The target is a DUF2829 domain-containing protein from Bacteroidales.

Target sequence: MTKSEALKAMQEGQKVTHRFFTSHEWMTIENGKILFEDGGTCTISDFFHFRSDSIWENGWELYTNTNNHGNK

Starting nanobody, numbered sequentially along the chain: QVQLQESGGGLVQPGGSLRLSCAASGFTFSDYRMRWYRQAPGEEREFVAFISKRGDRTNYADSVKGRFTISRDNGKNTLYLQMNSLKPEDTAVYFCVAKDSIGQNSWGQGTQVTVSS

Modelled complex:
């Protein structure tokens, strides 16, 4: 999914991951800020300020428990 | 800038223990959330453990819960992984990882842990 689609999903309360995230990493939007899986937060602007390369325009996915667990 | 150096790996028998250390420099260690990851030959990197900036919240992969303990000493800029009841399945290169306030990861070089009789 694209960056725009990922932003929309997060604004709706869904968790997303990216192909360059490690296992167990996800993020969402809560109270207008990025919320990470470890409880950390940053502004949406700050998150994308350093991620302006074209690789960040795509490669987003909805986060699922199978992406999170490493149970296999 | 961010420099992470793991140490304490080695060869150990099943049921044994090792303590890994990660020396951090070039950044304000106490501002960073810290993790251990591991990678066995031919496998993807696997999450092992997480610790919050202050050390008051931790989380573990199910495969290591009850056997491994992550800790940090912000006064010494050092992250630790105490590994007990080691199994052959724990054989891997173990990586120290620092996550900054905008979610970017910096990786150490790794230290080899080999569990074999």
């Amino acid at each position: 999914m694209t960056k725009s689609e990922a932003l929309k999903a997060m604004q709706e309360g869904q968790k997303v991951t990216h192909r360059f995230f490690t296992s167990h990493e996800w993020m969402t939007i809560e109270n207008g800020k990025i919320l990470f899986e470890d409880g950390g937060t940053c502004t949406i602007s700050d998150f994308f300020h350093f991620r302006s390369d074209s690789i960040w325009e795509n490669g987003w996915e909805l986060y699922t428990n199978t992406n999170n667990h490493g149970n296999k | 800038q961010v420099q992470l150096q793991e140490s304490g790996g080695g060869l150990v028998q099943p049921g044994g223990s090792l303590r890994l250390s990660c020396a951090a420099s070039g950044f304000t260690f106490s501002d960073y959330r810290m993790r251990w990851y591991r990678q066995a030959p031919g496998e993807e990197r696997e999450f092992v453990a997480f610790i919050s900036k202050r050390g008051d919240r931790t989380n573990y992969a199910d495969s290591v819960k009850g056997r491994f303990t992550i800790s940090r000493d912000n006064g010494k800029n050092t992250l630790y992984l105490q590994m007990n009841s080691l199994k052959p399945e724990d054989t891997a290169v173990y990586f120290c990882v620092a996550k900054d306030s905008i979610g970017q990861n910096s990786w150490g070089q790794g230290t080899q842990v080999t569990v074999s009789s």

Nothing here was measured: all structures and effects on binding are computed predictions.

## Mutant 1

What happens when the starting nanobody, our first reference, takes F50→L, R57→S and K99→P? Computed binding goes down sharply, and no reliable pose emerges. In CDR2, binder F50 packed on target D38 and R57 hydrogen-bonded to its backbone. In CDR3, K99 formed salt bridges with target E25 and E37. Losing positive charge beside these acids is plausibly costly, but no mutation is isolated.

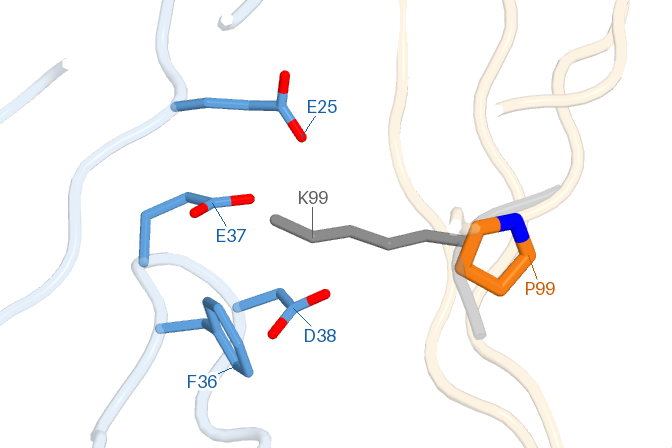
K99→P overlaid on the reference pose near target E25, F36, E37 and D38, with the old side chain gray, the new one orange and target residues blue. Only one of the repeated predictions is pictured each time, with dashes for its possible hydrogen bonds; the text counts only contacts that most of the models share.

## Mutant 2

How do R57→T and G103→R fare? The calculation strongly disfavors them and leaves the pose uncertain. Threonine may not reach target D38 as R57 did. The backbone of CDR3's G103 hydrogen-bonded to target R51, where another arginine could bring crowding and repulsion. Either mutation could be responsible.

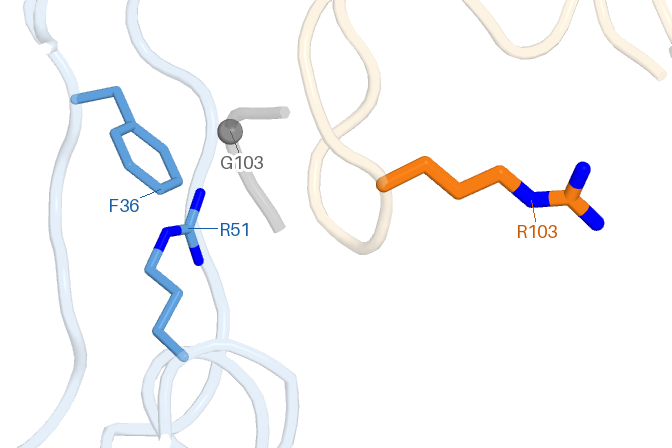
G103→R overlaid on the reference pose near target F36 and R51.

## Mutant 3

What about I102→D with Q104→E in CDR3? The pair is predicted to be very harmful, with no dependable pose. I102 packed on target C42, D46 and F50, while Q104 only grazed target F50 and R51. A carboxylate at 102 would face a largely nonpolar patch and the like charge of D46, which may explain the loss.

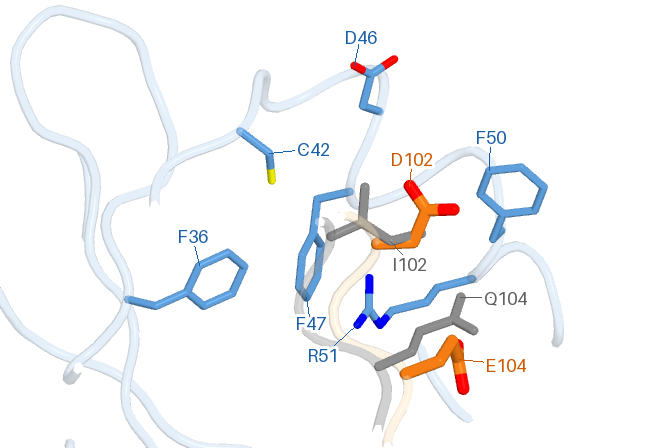
I102→D and Q104→E overlaid on the reference pose near target C42, D46, F50 and R51.

## Mutant 4

What does G103→A do? It is predicted to be harmless, with no clear gain. Alanine keeps the backbone hydrogen bond to target R51 and adds packing on target F36, so a methyl group appears to fit. The reference keeps glycine.

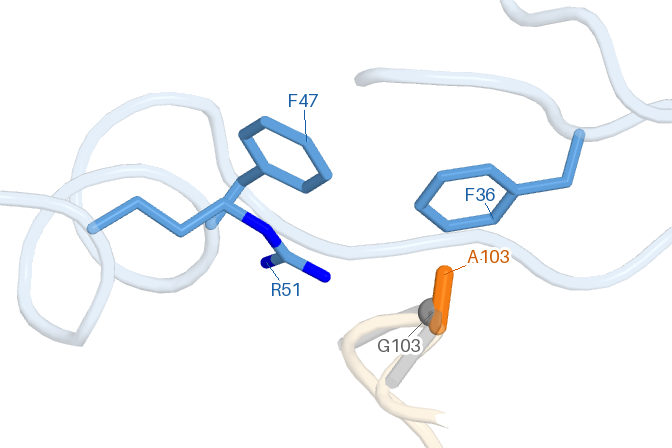
G103→A with target F36, F47 and R51.

## Mutant 5

How does S101→Y in CDR3 compare? It is computed to be favorable and becomes the reference. Serine scarcely reached target F36, T41 and C42. Tyrosine packs on target C42 and D46 and hydrogen-bonds to D46, so its ring probably covers surface that serine left open.

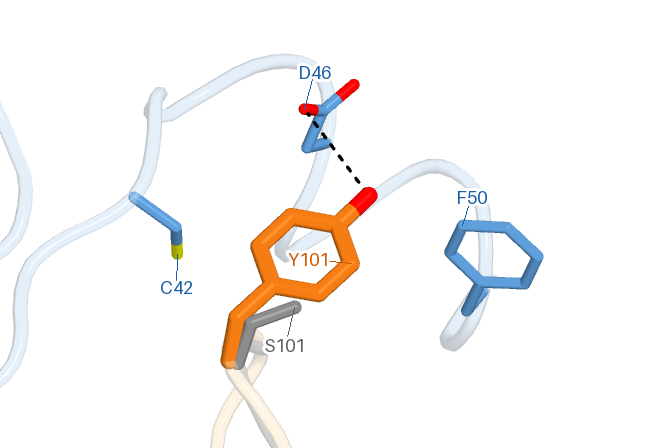
S101→Y with target C42, D46 and F50.

## Mutant 6

What follows from R33→L, Y101→R and N105→P? Computed binding drops steeply, and the binder cannot be placed reliably. CDR1's R33 packed on target D38 and formed a salt bridge that leucine cannot make. The ring at 101 also goes, as does the side chain of CDR3's N105, which hydrogen-bonded to target E25. Their separate costs are unknown.

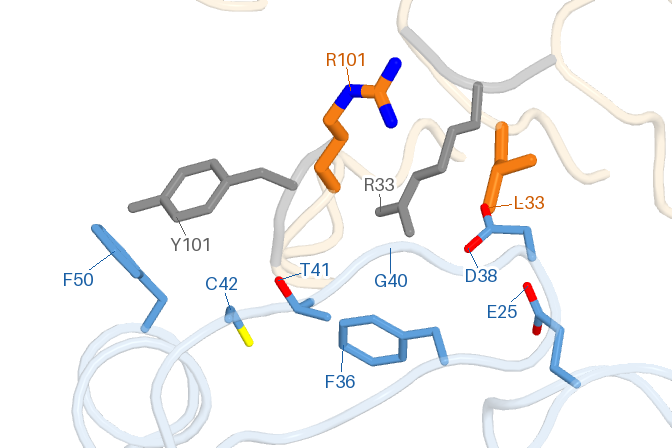
Y101→R and R33→L with target residues including D38, G40, C42 and F50.

## Mutant 7

And Y101→G? The calculation disfavors it. The packing on target C42 and D46 and the hydrogen bond to D46 give way to faint contact with F36, T41 and C42. Glycine thus resembles the original serine, suggesting that this position benefits from tyrosine's reach.

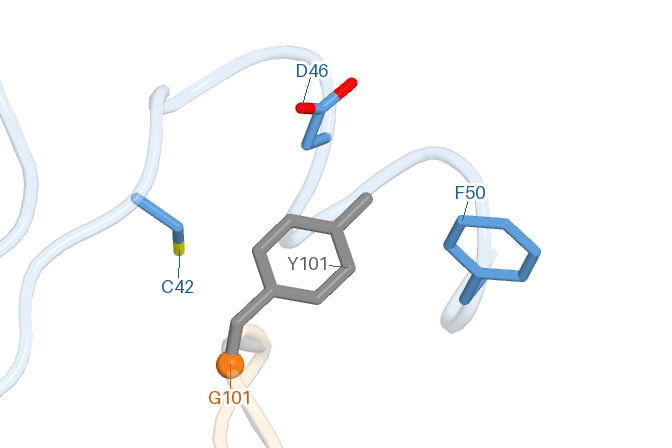
Y101→G with target C42, D46 and F50.

## Mutant 8

What is the effect of Q104→L? Computed binding stays about level. Glutamine only brushed target F50 and R51, whereas leucine packs on R51. The added contact brings no clear benefit, and the reference keeps glutamine.

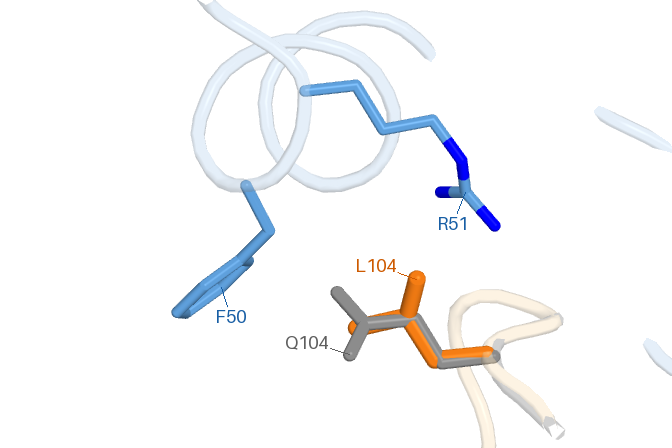
Q104→L with target F50 and R51.

## Mutant 9

How does N105→E fare? It is computed to be highly unfavorable, and the pose becomes uncertain. Asparagine hydrogen-bonded to target E25. Glutamate would bring a longer, negatively charged side chain up to that acid, so repulsion is a likely cause.

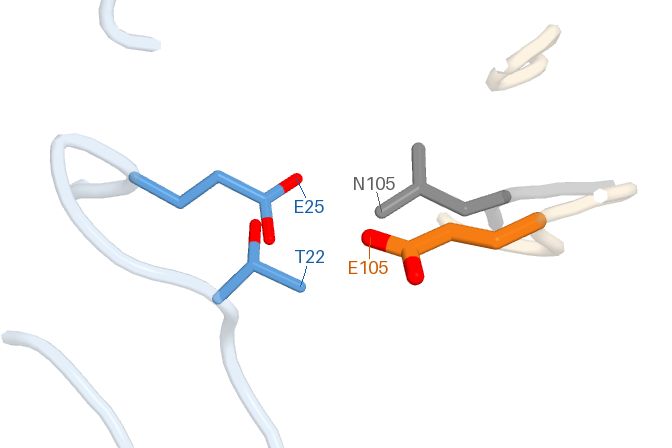
N105→E overlaid on the reference pose near target T22 and E25.

## Mutant 10

What do N59→E and I102→V do together? They are predicted to be roughly neutral and are not kept. CDR2 position 59 makes no lasting target contact with either side chain. Valine preserves isoleucine's packing on target C42, D46 and F50 and its backbone hydrogen bond to R51, so a smaller branched hydrophobe seems sufficient.

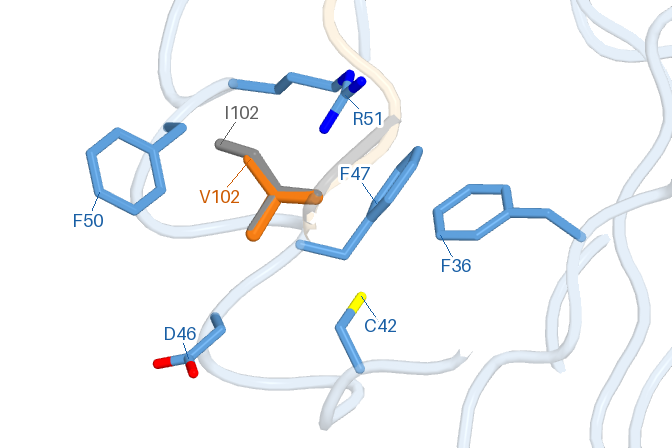
I102→V with target C42, D46, F50 and R51.

## Mutant 11

What if I102→V, Q104→L and N105→L come together? Computed binding goes up, and this mutant becomes the reference. V102 retains isoleucine's contacts, and L104 packs on target F50 and R51, which glutamine merely skimmed. L105 gives up the hydrogen bond to target E25 and lies loosely beside T22 and E25. Elsewhere, binder K99 regains packing on target F36, while Y101 loses its hydrogen bond to D46.

More nonpolar packing may outweigh the lost bonds. The mutations at 102 and 104 looked neutral earlier, but N105→L is not tested alone, so the credit belongs to the combination.

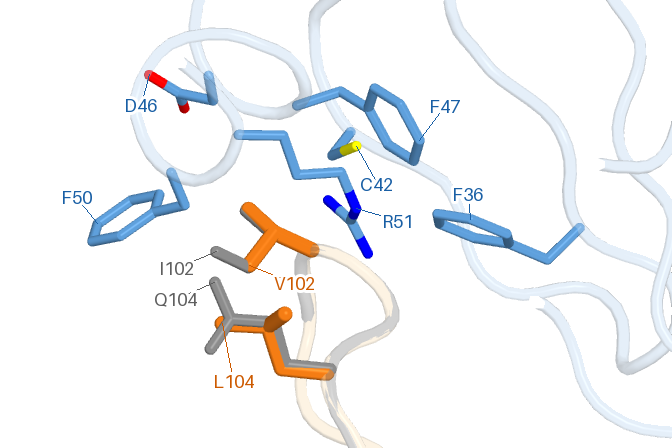
I102→V and Q104→L with target C42, D46, F50 and R51.

## Mutant 12

What comes of the binder's F50→E? The mutation is predicted to be severely harmful, leaving no trustworthy pose. The ring packed on target D38. Glutamate removes that flat surface and would place negative charge near target E37 and D38, which probably repel it.

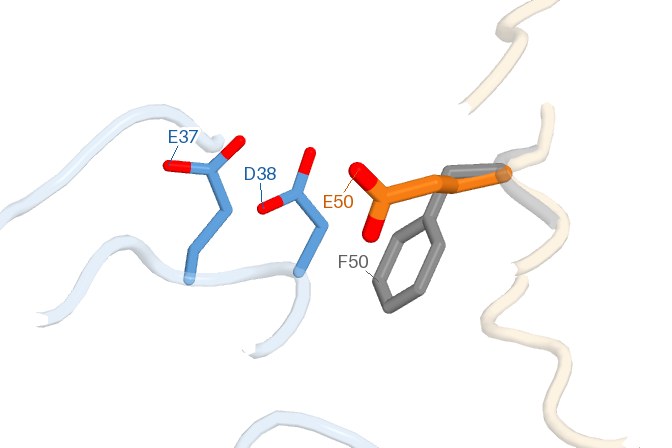
Binder F50→E overlaid on the reference pose near target E37 and D38.

## Mutant 13

How about R35→N in CDR1? The calculation strongly disfavors it and settles on no clear pose. R35 formed salt bridges with target E25, E37 and D38. Asparagine is shorter and neutral, so it presumably cannot span or balance this acidic cluster.

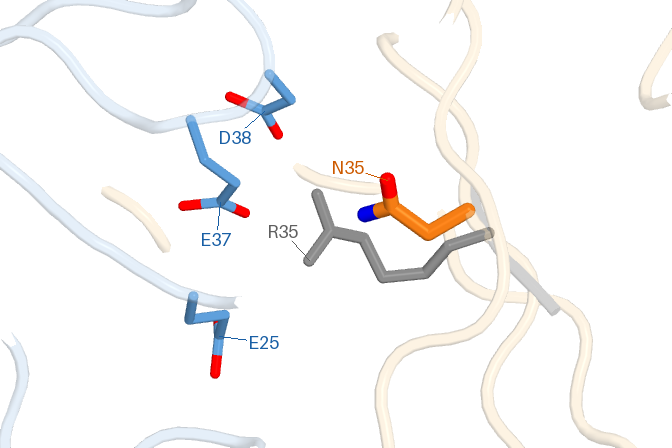
R35→N with target E25, E37 and D38.

## Mutant 14

What happens with R33→Y, R35→K and G103→P? Computed binding falls far, without a reliable pose. Tyrosine cannot replace R33's salt bridge to target D38. Lysine keeps R35's charge but lacks its broad hydrogen-bonding group, and proline may distort the backbone that bonded to target R51. This mutant cannot tell us whether lysine alone would serve.

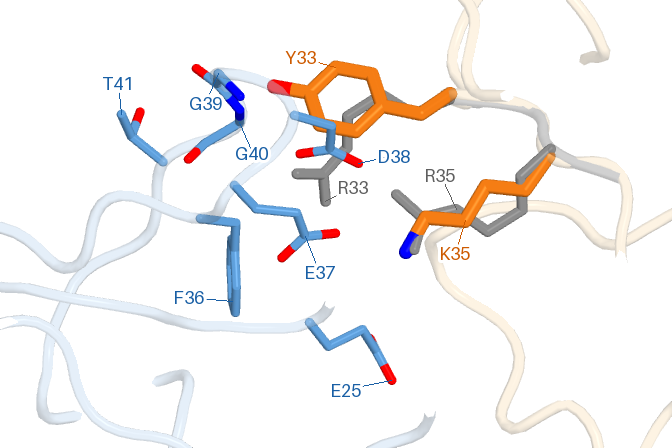
R33→Y and R35→K overlaid on the reference pose near target E25, E37, D38 and G40.

## Mutant 15

Where does L105→Y lead? It is computed to be very unfavorable. Tyrosine packs on target E25, which leucine hardly met, but the binder's framework W107 loses its packing on target T22. The ring may be too bulky here, although the contacts do not fully explain so large a drop.

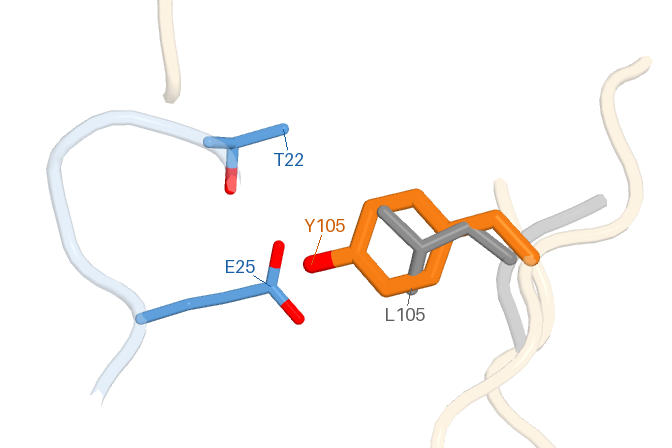
L105→Y with target T22 and E25.

## Mutant 16

What do the binder's F50→W and K53→R do in CDR2? The pair is predicted to be helpful and becomes the reference. Tryptophan extends the ring's packing from target D38 to E37 as well, and the binder's framework F47 gains packing on target S23. Position 53 has no persistent contact before or after. The larger ring is a plausible explanation, but neither mutation is tested alone.

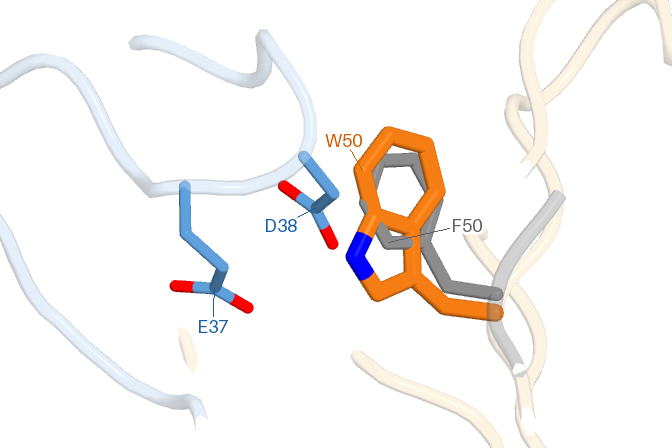
Binder F50→W with target E37 and D38.

## What the predictions favor

The best design overall is mutant 16, with a confidently modelled interface and far better predicted binding than the start. It carries F50→W, K53→R, S101→Y, I102→V, Q104→L and N105→L.

Final sequence: QVQLQESGGGLVQPGGSLRLSCAASGFTFSDYRMRWYRQAPGEEREFVAWISRRGDRTNYADSVKGRFTISRDNGKNTLYLQMNSLKPEDTAVYFCVAKDYVGLLSWGQGTQVTVSS

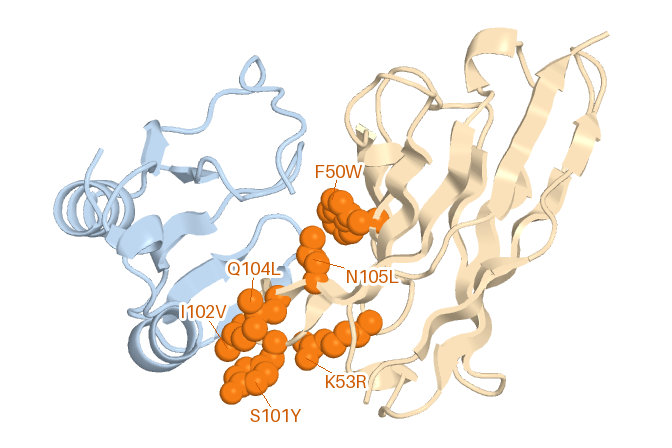
The final complex, with the target pale blue, the binder pale orange and side chains that differ from the start as orange spheres.

The predictions favor positive charge facing the target's acidic E25, E37 and D38. Binder R33, R35 and K99 supply it, with the most direct evidence for R35. An aromatic ring at binder position 50 packs alongside them.

Against target C42, D46, F47, F50 and R51, the favored CDR3 has tyrosine at 101, valine or isoleucine at 102, and glycine or alanine at 103, with backbone hydrogen bonds from 102 and 103 to R51. Leucines at 104 and 105 are favored in combination with V102. Framework Y37, F47 and W107, never mutated, contact target T22, S23 and H24.

The calculations argue against glutamate at binder positions 50 or 105, tyrosine at 105, a short neutral residue at 35, and a very small one at 101. Prolines in CDR3 and charges at 101 to 104 appear only in disfavored combinations, so they call for caution, though their individual effects are unknown.